# Fitting a nanobody to the edge of an acidic strand

The edge of a protein strand poses an awkward chemical problem. Its backbone offers hydrogen bonds only to a well-aligned partner, while its side chains may mix greasy rings with charges that are costly to pull from water. This site, on a bacterial dinitrogenase iron-molybdenum cofactor biosynthesis protein, combined a strand of glutamates and aromatic residues with a polar loop. All structures and binding effects described here were computed, not measured.

Target sequence: MSIMKVAISVTKAGNDATLEMRFGRCPYFAVYDSDTQAYEWFENSGIKAASGAGTGASQALLDRGVEVVISGQFGPKAAQILNSAKVKMLLAPADLPLAETIAKWQAGNLKEYAIQRY

Starting nanobody: DVQLVESGGGLVQPGGSLRLSCAYSGSGYSLFAADWYRQAPGKERELVAGIKVGDPGEADSTNYADSVKGRFTISRDSAKNTVYLQMNSLKPEDTAVYYCNALLRRGSTIYSYWGQGTQVTVSS

Predicted structure:
């Protein structure tokens, strides 16, 4: 597959964004399109939710055709949803600049999130 | 659907002034932020100046590379959908292709657009 959309949980919109630890309650997601090498950012509406933030965030990414998600941590419900949709989950340290995060992903240098097995 | 057009480059003598324009179009888009970058031959692209649009009732925030502080001013005119870079006291080392990167909001999404660049040459 030559086209891939990668979502990153980020602290803000813009080129100076950095990685946000929390998947479900990050203020924004950045979406990188590997074909065009362009970013877009969208507000995470789930940031204010009393509950279900990870579920809402996961659905928003799925609606956008995201195939890979990079965050500092994933909650169990979000991980379940993303895994069921075959979206790869990768870990990166908080506050890593957006461009560096993508460079590490392209180099295969990000660790995969370990899903709990039963 | 969105067009971003840079203009205002050219040849100017040392000490002279130029004003670059970055005009964007697109129904329903508003400016979130914009940056001017420049790239001289054989050098890496560098950030020159940036502007972030303030929330309603708040002033915009700006930032500048140390090499241009006090000489360059970034500004915008929302009625004209244009970002400006006023360049005063130009030096030969300011010679470069200047690129506008505009971040435009539509709804809850912010999109990144780049212009094709405009050449600035500072020479006697």
């Amino acid at each position: 597959m030559s086209i891939m959309k990668v979502a990153i949980s980020v602290t803000k919109a813009g080129n100076d964004a950095t990685l946000e630890m929390r998947f479900g309650r990050c203020p924004y997601f950045a979406v990188y399109d590997s074909d065009t090498q362009a970013y877009e950012w969208f507000e995470n509406s789930g940031i204010k939710a009393a509950s279900g933030a990870g579920t809402g965030a996961s659905q928003a990414l799925l609606d956008r055709g995201v195939e890979v998600v990079i965050s500092g941590q994933f909650g169990p419900k979000a991980a379940q949803i993303l895994n069921s949709a075959k979206v790869k989950m990768l870990l990166a340290p908080a506050d890593l600049p957006l461009a560096e995060t993508i460079a590490k992903w392209q180099a295969g240098n990000l660790k995969e999130y370990a899903i709990q097995r039963y | 659907d969105v067009q971003l057009v840079e203009s205002g480059g050219g040849l100017v003598q040392p000490g002279g002034s130029l004003r670059l324009s970055c005009a964007y179009s697109g129904s329903g888009y508003s400016l979130f932020a914009a940056d001017w970058y420049r790239q001289a031959p054989g050098k890496e692209r560098e950030l020159v100046a940036g502007i972030k649009v303030g929330d309603p009732g708040e002033a915009d925030s700006t930032n500048y590379a140390d090499s241009v502080k006090g000489r360059f001013t970034i500004s915008r005119d929302s009625a004209k959908n244009t970002v400006y870079l006023q360049m005063n006291s130009l030096k030969p080392e300011d010679t470069a292709v200047y690129y506008c990167n505009a971040l435009l909001r539509r709804g809850s999404t912010i999109y990144s657009y780049w212009g094709q660049g405009t050449q600035v040459t500072v020479s006697s």

Numbering runs sequentially along each chain, without an antibody scheme. At the start, the binder's CDR3 loop lay along target residues E40 to E43, while its CDR1 and CDR2 met the target loop from K12 to D16.

## Step 1: P56→T/S108→N

The P56→T/S108→N variant was predicted to bind more tightly than the starting design. CDR2 position 56 had no steady target contact either way, and CDR3 position 108 kept its backbone hydrogen bond to target E43. These contacts did not explain the gain. Both mutations were carried forward.

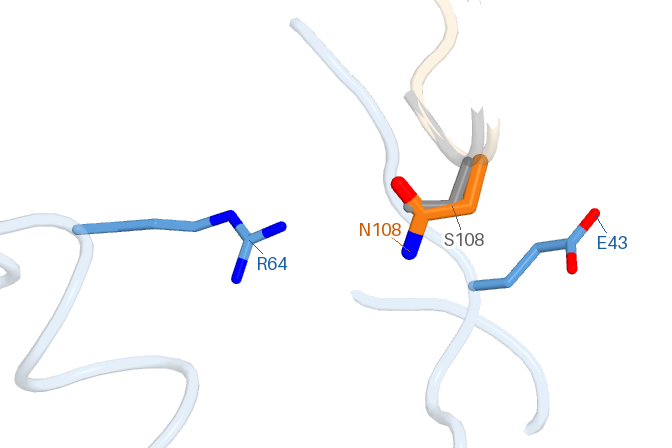
S108→N near target E43 and R64, with the old side chain gray, the new one orange and target residues blue. Each close-up shows one of several predicted models, with close polar atoms joined by dashes; only those that persist from model to model count as bonds in the text.

## Step 2: N108→S/I110→V

For N108→S/I110→V, the prediction was a probable wash. Both CDR3 positions kept their backbone bonds, to target E43 and W41 respectively. S108 added packing against E43, V110 also touched target A13, and binder R105 gained a hydrogen bond to target Y28. The extra contacts brought no net benefit, and the running best stood.

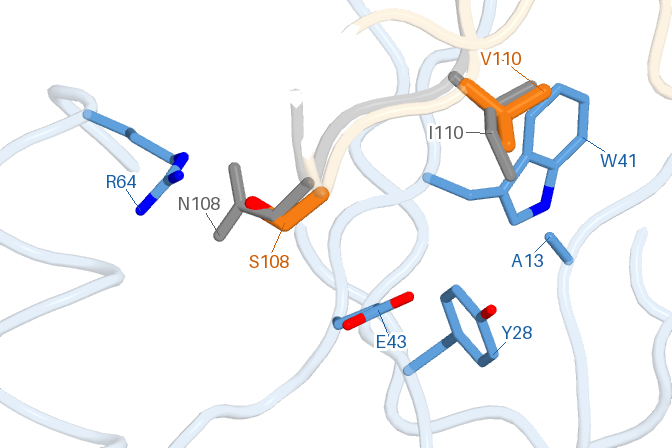
N108→S and I110→V among target A13, Y28, W41 and E43.

## Step 3: D35→H

With D35→H, the binder was expected to bind far worse. In CDR1, aspartate had hydrogen-bonded to target N15, whereas histidine found no steady partner. Binder K52 also lost its salt bridge to target D16, and binder S112 its backbone bond to target Y39, though binder T109 gained a hydrogen bond to target R64. The bulkier ring may have unsettled the wider interface, and D35 stayed.

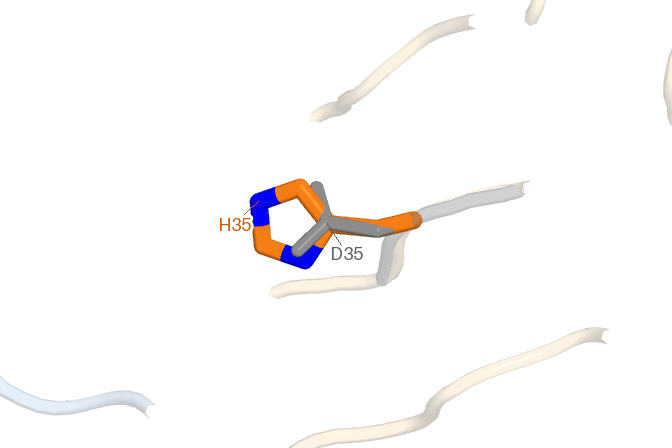
D35→H, with the old binder laid onto the new pose.

## Step 4: L103→G

Upon L103→G, the complex was predicted to form more readily. This CDR3 leucine's packing against target G14 and W41 vanished, as did the binder's R105 salt bridge and N108 backbone bond to target E43. In exchange, binder S112 and framework W114 gained hydrogen bonds to the backbone of target Y39 and Q37, respectively. Removing bulk perhaps let the binder settle against that end of the strand. G103 was kept.

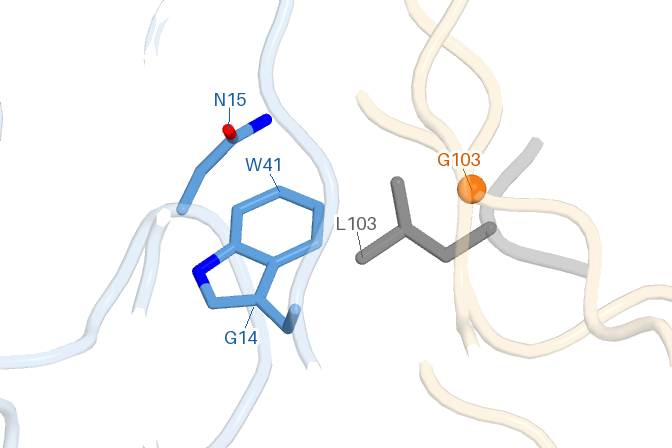
L103→G beside target G14, N15 and W41.

## Step 5: N101→F/Y111→L

The N101→F/Y111→L variant was computed to bind far less tightly than the running best, with no reliable pose. In CDR3, N101 had hydrogen-bonded to target N15, and Y111 had rested against target E40. Phenylalanine cannot make that side-chain bond and leucine lacks tyrosine's flat face, so either could have been responsible. Neither was kept.

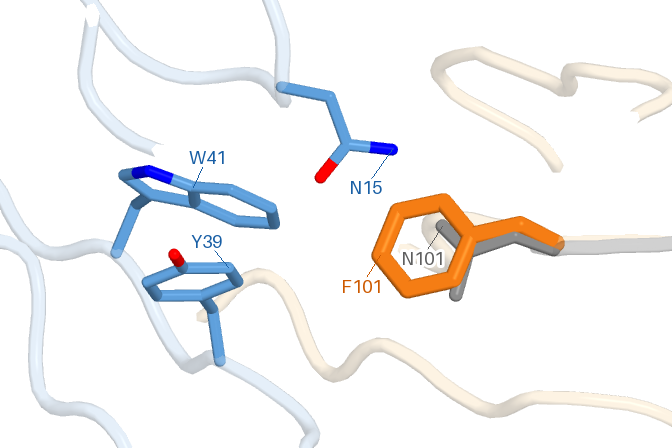
N101→F laid onto the earlier pose, near target N15, Y39 and W41.

## Step 6: D35→Q/S112→G

D35→Q/S112→G was a probable severe impairment, and the modelled binder had no dependable placement. Glutamine lengthened and neutralized the side chain that had bonded to target N15. Glycine removed the CDR3 hydroxyl bonded to the backbone of target Y39, and may have loosened a segment that also touched target W41. The pair was dropped.

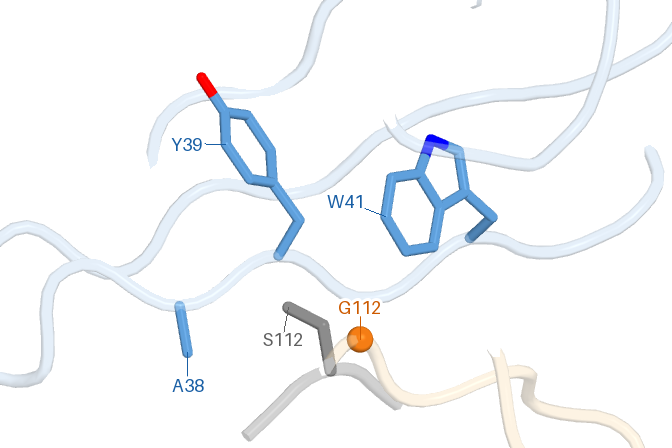
S112→G near target A38, Y39 and W41.

## Step 7: T109→L/I110→F

With T109→L/I110→F, predicted binding was much weaker, and no convincing pose emerged. Binder T109 had only grazed target E40, W41 and F42, while I110 both packed against W41 and paired with its backbone. Larger side chains might have crowded that pairing. The running best was unchanged.

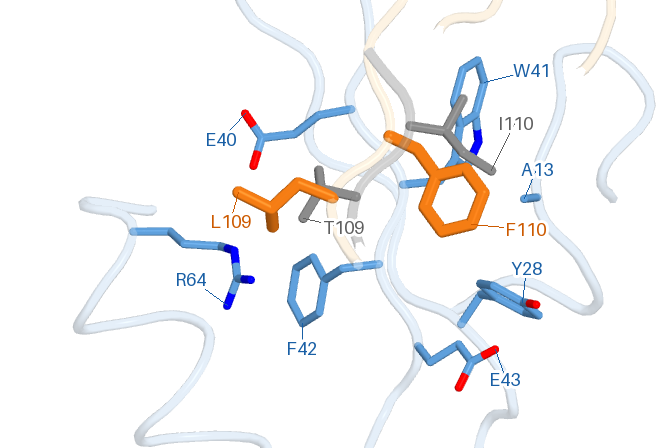
T109→L and I110→F laid onto the earlier pose, around target E40, W41 and F42.

## Step 8: F32→K/T109→I

Upon F32→K/T109→I, the complex was expected to form far less readily, and its geometry became uncertain. Lysine put a charge where CDR1's F32 had packed against target A13, and isoleucine replaced a hydroxyl near target E40 with hydrocarbon. Either mismatch could have mattered, and both mutations were discarded.

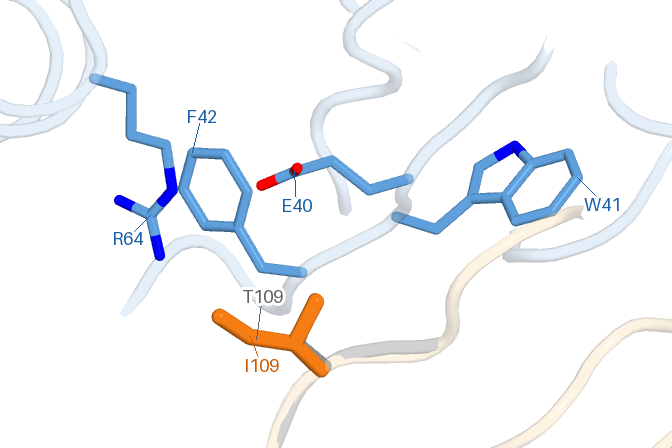
T109→I laid onto the earlier pose, near target E40, W41, F42 and R64.

## Step 9: N108→Y/T109→S

The N108→Y/T109→S variant was predicted to bind more tightly than the running best. Binder position 108 merely brushed target W41, F42 and E43, before and after. S109, however, packed against target E40 and hydrogen-bonded to it, where threonine had only grazed the strand. Losing a methyl group may have freed the hydroxyl to approach, although this step did not isolate that effect. Both were carried forward.

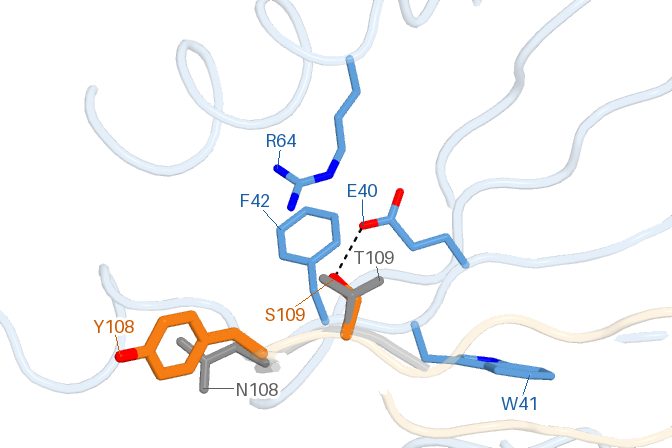
N108→Y and T109→S beside target E40, W41, F42 and R64.

## Step 10: Y108→Q/S109→E

For Y108→Q/S109→E, the computed outcome was a probable large impairment, without a trustworthy pose. Binder Y108 had made only glancing contact, but S109 had bonded to target E40, which a longer, negatively charged glutamate would plausibly repel. The running best stood.

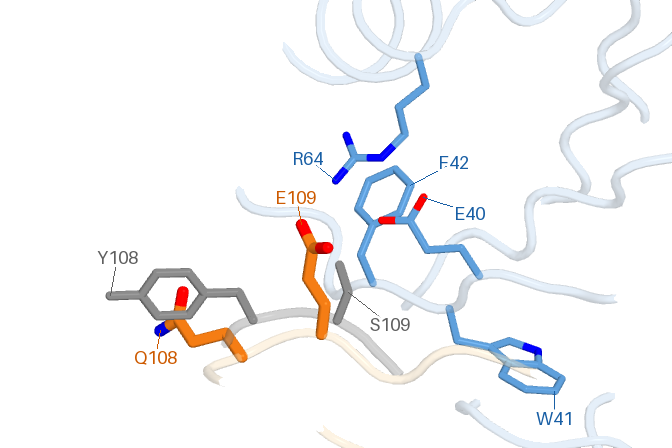
Y108→Q and S109→E laid onto the earlier pose, near target E40, W41, F42 and R64.

## Step 11: F32→M

With F32→M, the binder was expected to bind worse. Phenylalanine had packed against target A13, while methionine held no steady contact. Both are hydrophobic, so the ring's rigid shape probably mattered as well. F32 stayed.

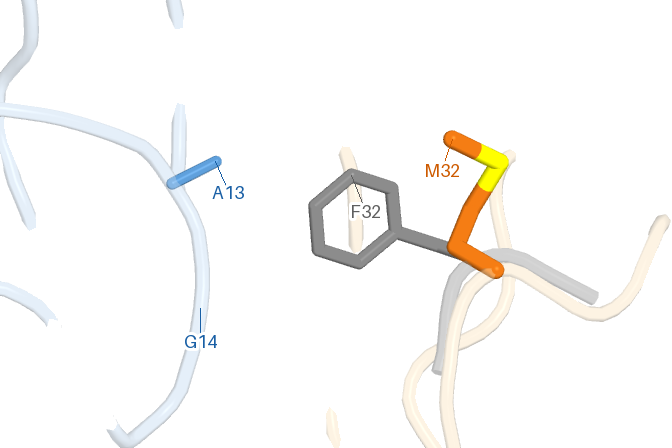
F32→M beside target A13 and G14.

## Step 12: K52→L

Upon K52→L, the complex was predicted to form much less readily, with no settled pose. This CDR2 lysine had formed a salt bridge with target D16 while sitting near the like charge of target K12. The bridge was apparently worth more than any repulsion, and K52 was retained.

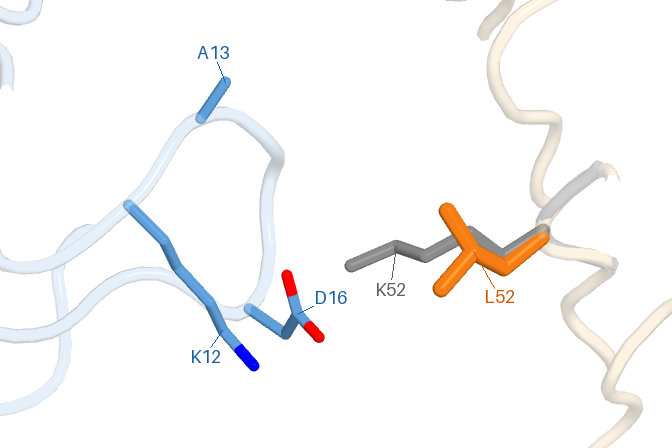
K52→L laid onto the earlier pose, near target K12, A13 and D16.

## Step 13: Y108→F

The Y108→F variant was computed to bind about as tightly as the running best. Either ring only skimmed target W41, F42 and E43, suggesting that the hydroxyl contributed little. Y108 stayed.

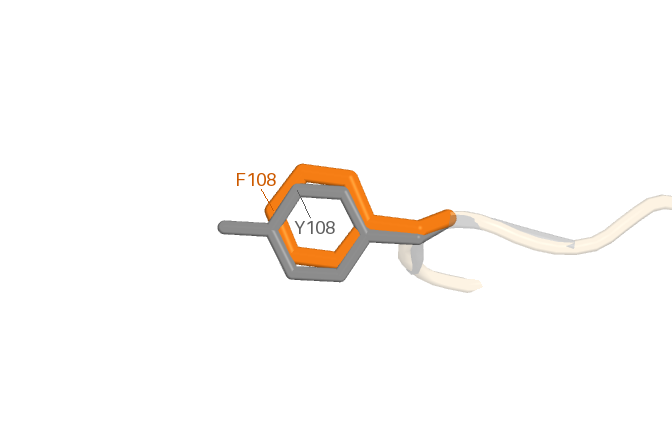
Y108→F, with no target residue close enough to be drawn.

## Step 14: N101→G/Y108→D

N101→G/Y108→D came out as a probable major impairment in the prediction. Binder G101 lost the hydrogen bond to target N15, and D108 still brushed target W41 and F42 but no longer E43. The missing bond was a likely cause, though added negative charge near an acidic strand could also have hurt. Neither was kept.

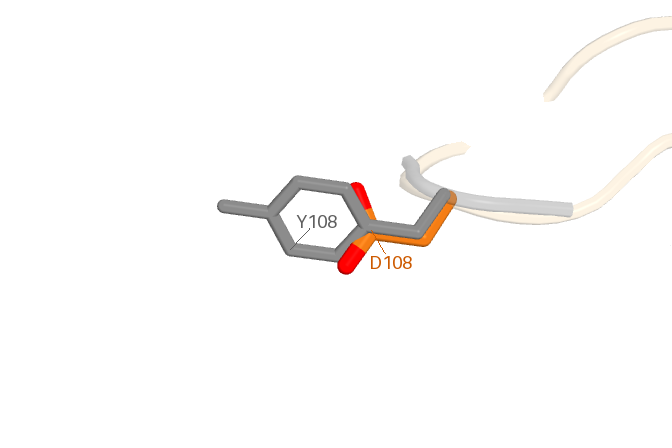
Y108→D, with no target residue near enough to appear.

## Step 15: S30→R/Y108→S

With S30→R/Y108→S, predicted binding was about the same. CDR1 position 30 had no steady target contact either way, and binder S108 grazed the same residues as tyrosine had. A ring at 108 therefore seemed dispensable. The running best stood.

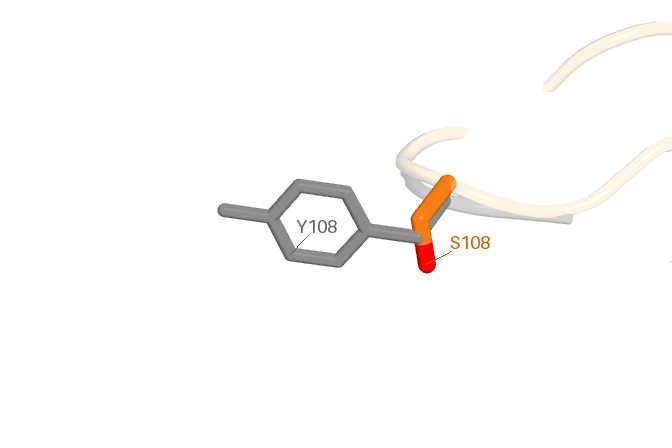
Y108→S, with no target residue within drawing range.

## Step 16: F32→I/S112→G

Upon F32→I/S112→G, the complex was expected to form far less readily, and no credible pose was found. The binder gave up both the ring that had rested on target A13 and the hydroxyl that had bonded to target Y39's backbone. Their separate costs could not be told apart, and the pair was dropped.

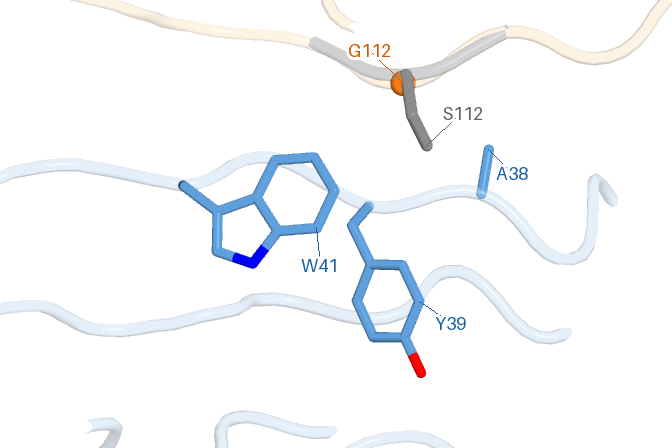
S112→G laid onto the earlier pose, near target A38, Y39 and W41.

## Step 17: N101→T/S109→K

The N101→T/S109→K variant was predicted to bind far less tightly than the running best, with its placement unresolved. Binder N101 and S109 had bonded to target N15 and E40, respectively. Threonine may have been too short, or lysine too long despite its complementary charge. Neither was kept.

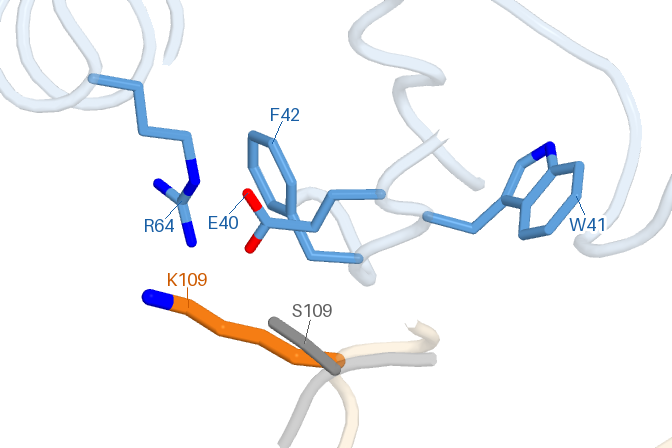
S109→K laid onto the earlier pose, near target E40, W41, F42 and R64.

## What this target wants

The overall best design came from step 9 and differed from the start by P56→T/L103→G/S108→Y/T109→S. Its modelled interface was confident, and its predicted binding was far better than the start's.

Final nanobody: DVQLVESGGGLVQPGGSLRLSCAYSGSGYSLFAADWYRQAPGKERELVAGIKVGDTGEADSTNYADSVKGRFTISRDSAKNTVYLQMNSLKPEDTAVYYCNAGLRRGYSIYSYWGQGTQVTVSS

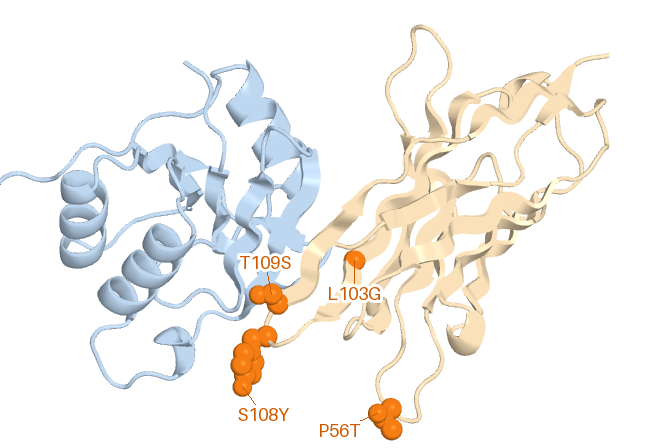
The final complex, with the target pale blue, the binder pale orange and side chains that differ from the start as orange spheres.

Along the strand, the predictions favored backbone pairing of binder I110 with target W41 and binder S112 with target Y39, backed by binder W114's bond to target Q37. They preferred glycine to leucine at binder 103, and favored small hydroxyl side chains at 109 and 112, with Y111 lying against target E40. Binder position 108 tolerated several uncharged residues.

At the target loop, they favored an aromatic ring at binder 32 against target A13, binder D35 and N101 bonding to target N15, and a positive charge at binder 52 for target D16.

The predictions argued against replacing those loop partners, putting larger side chains at binder 109, or placing glycine at 112. The evidence at 101, 109, 111 and 112 came only from paired mutations, making it less certain than that at 32, 35, 52 and 103.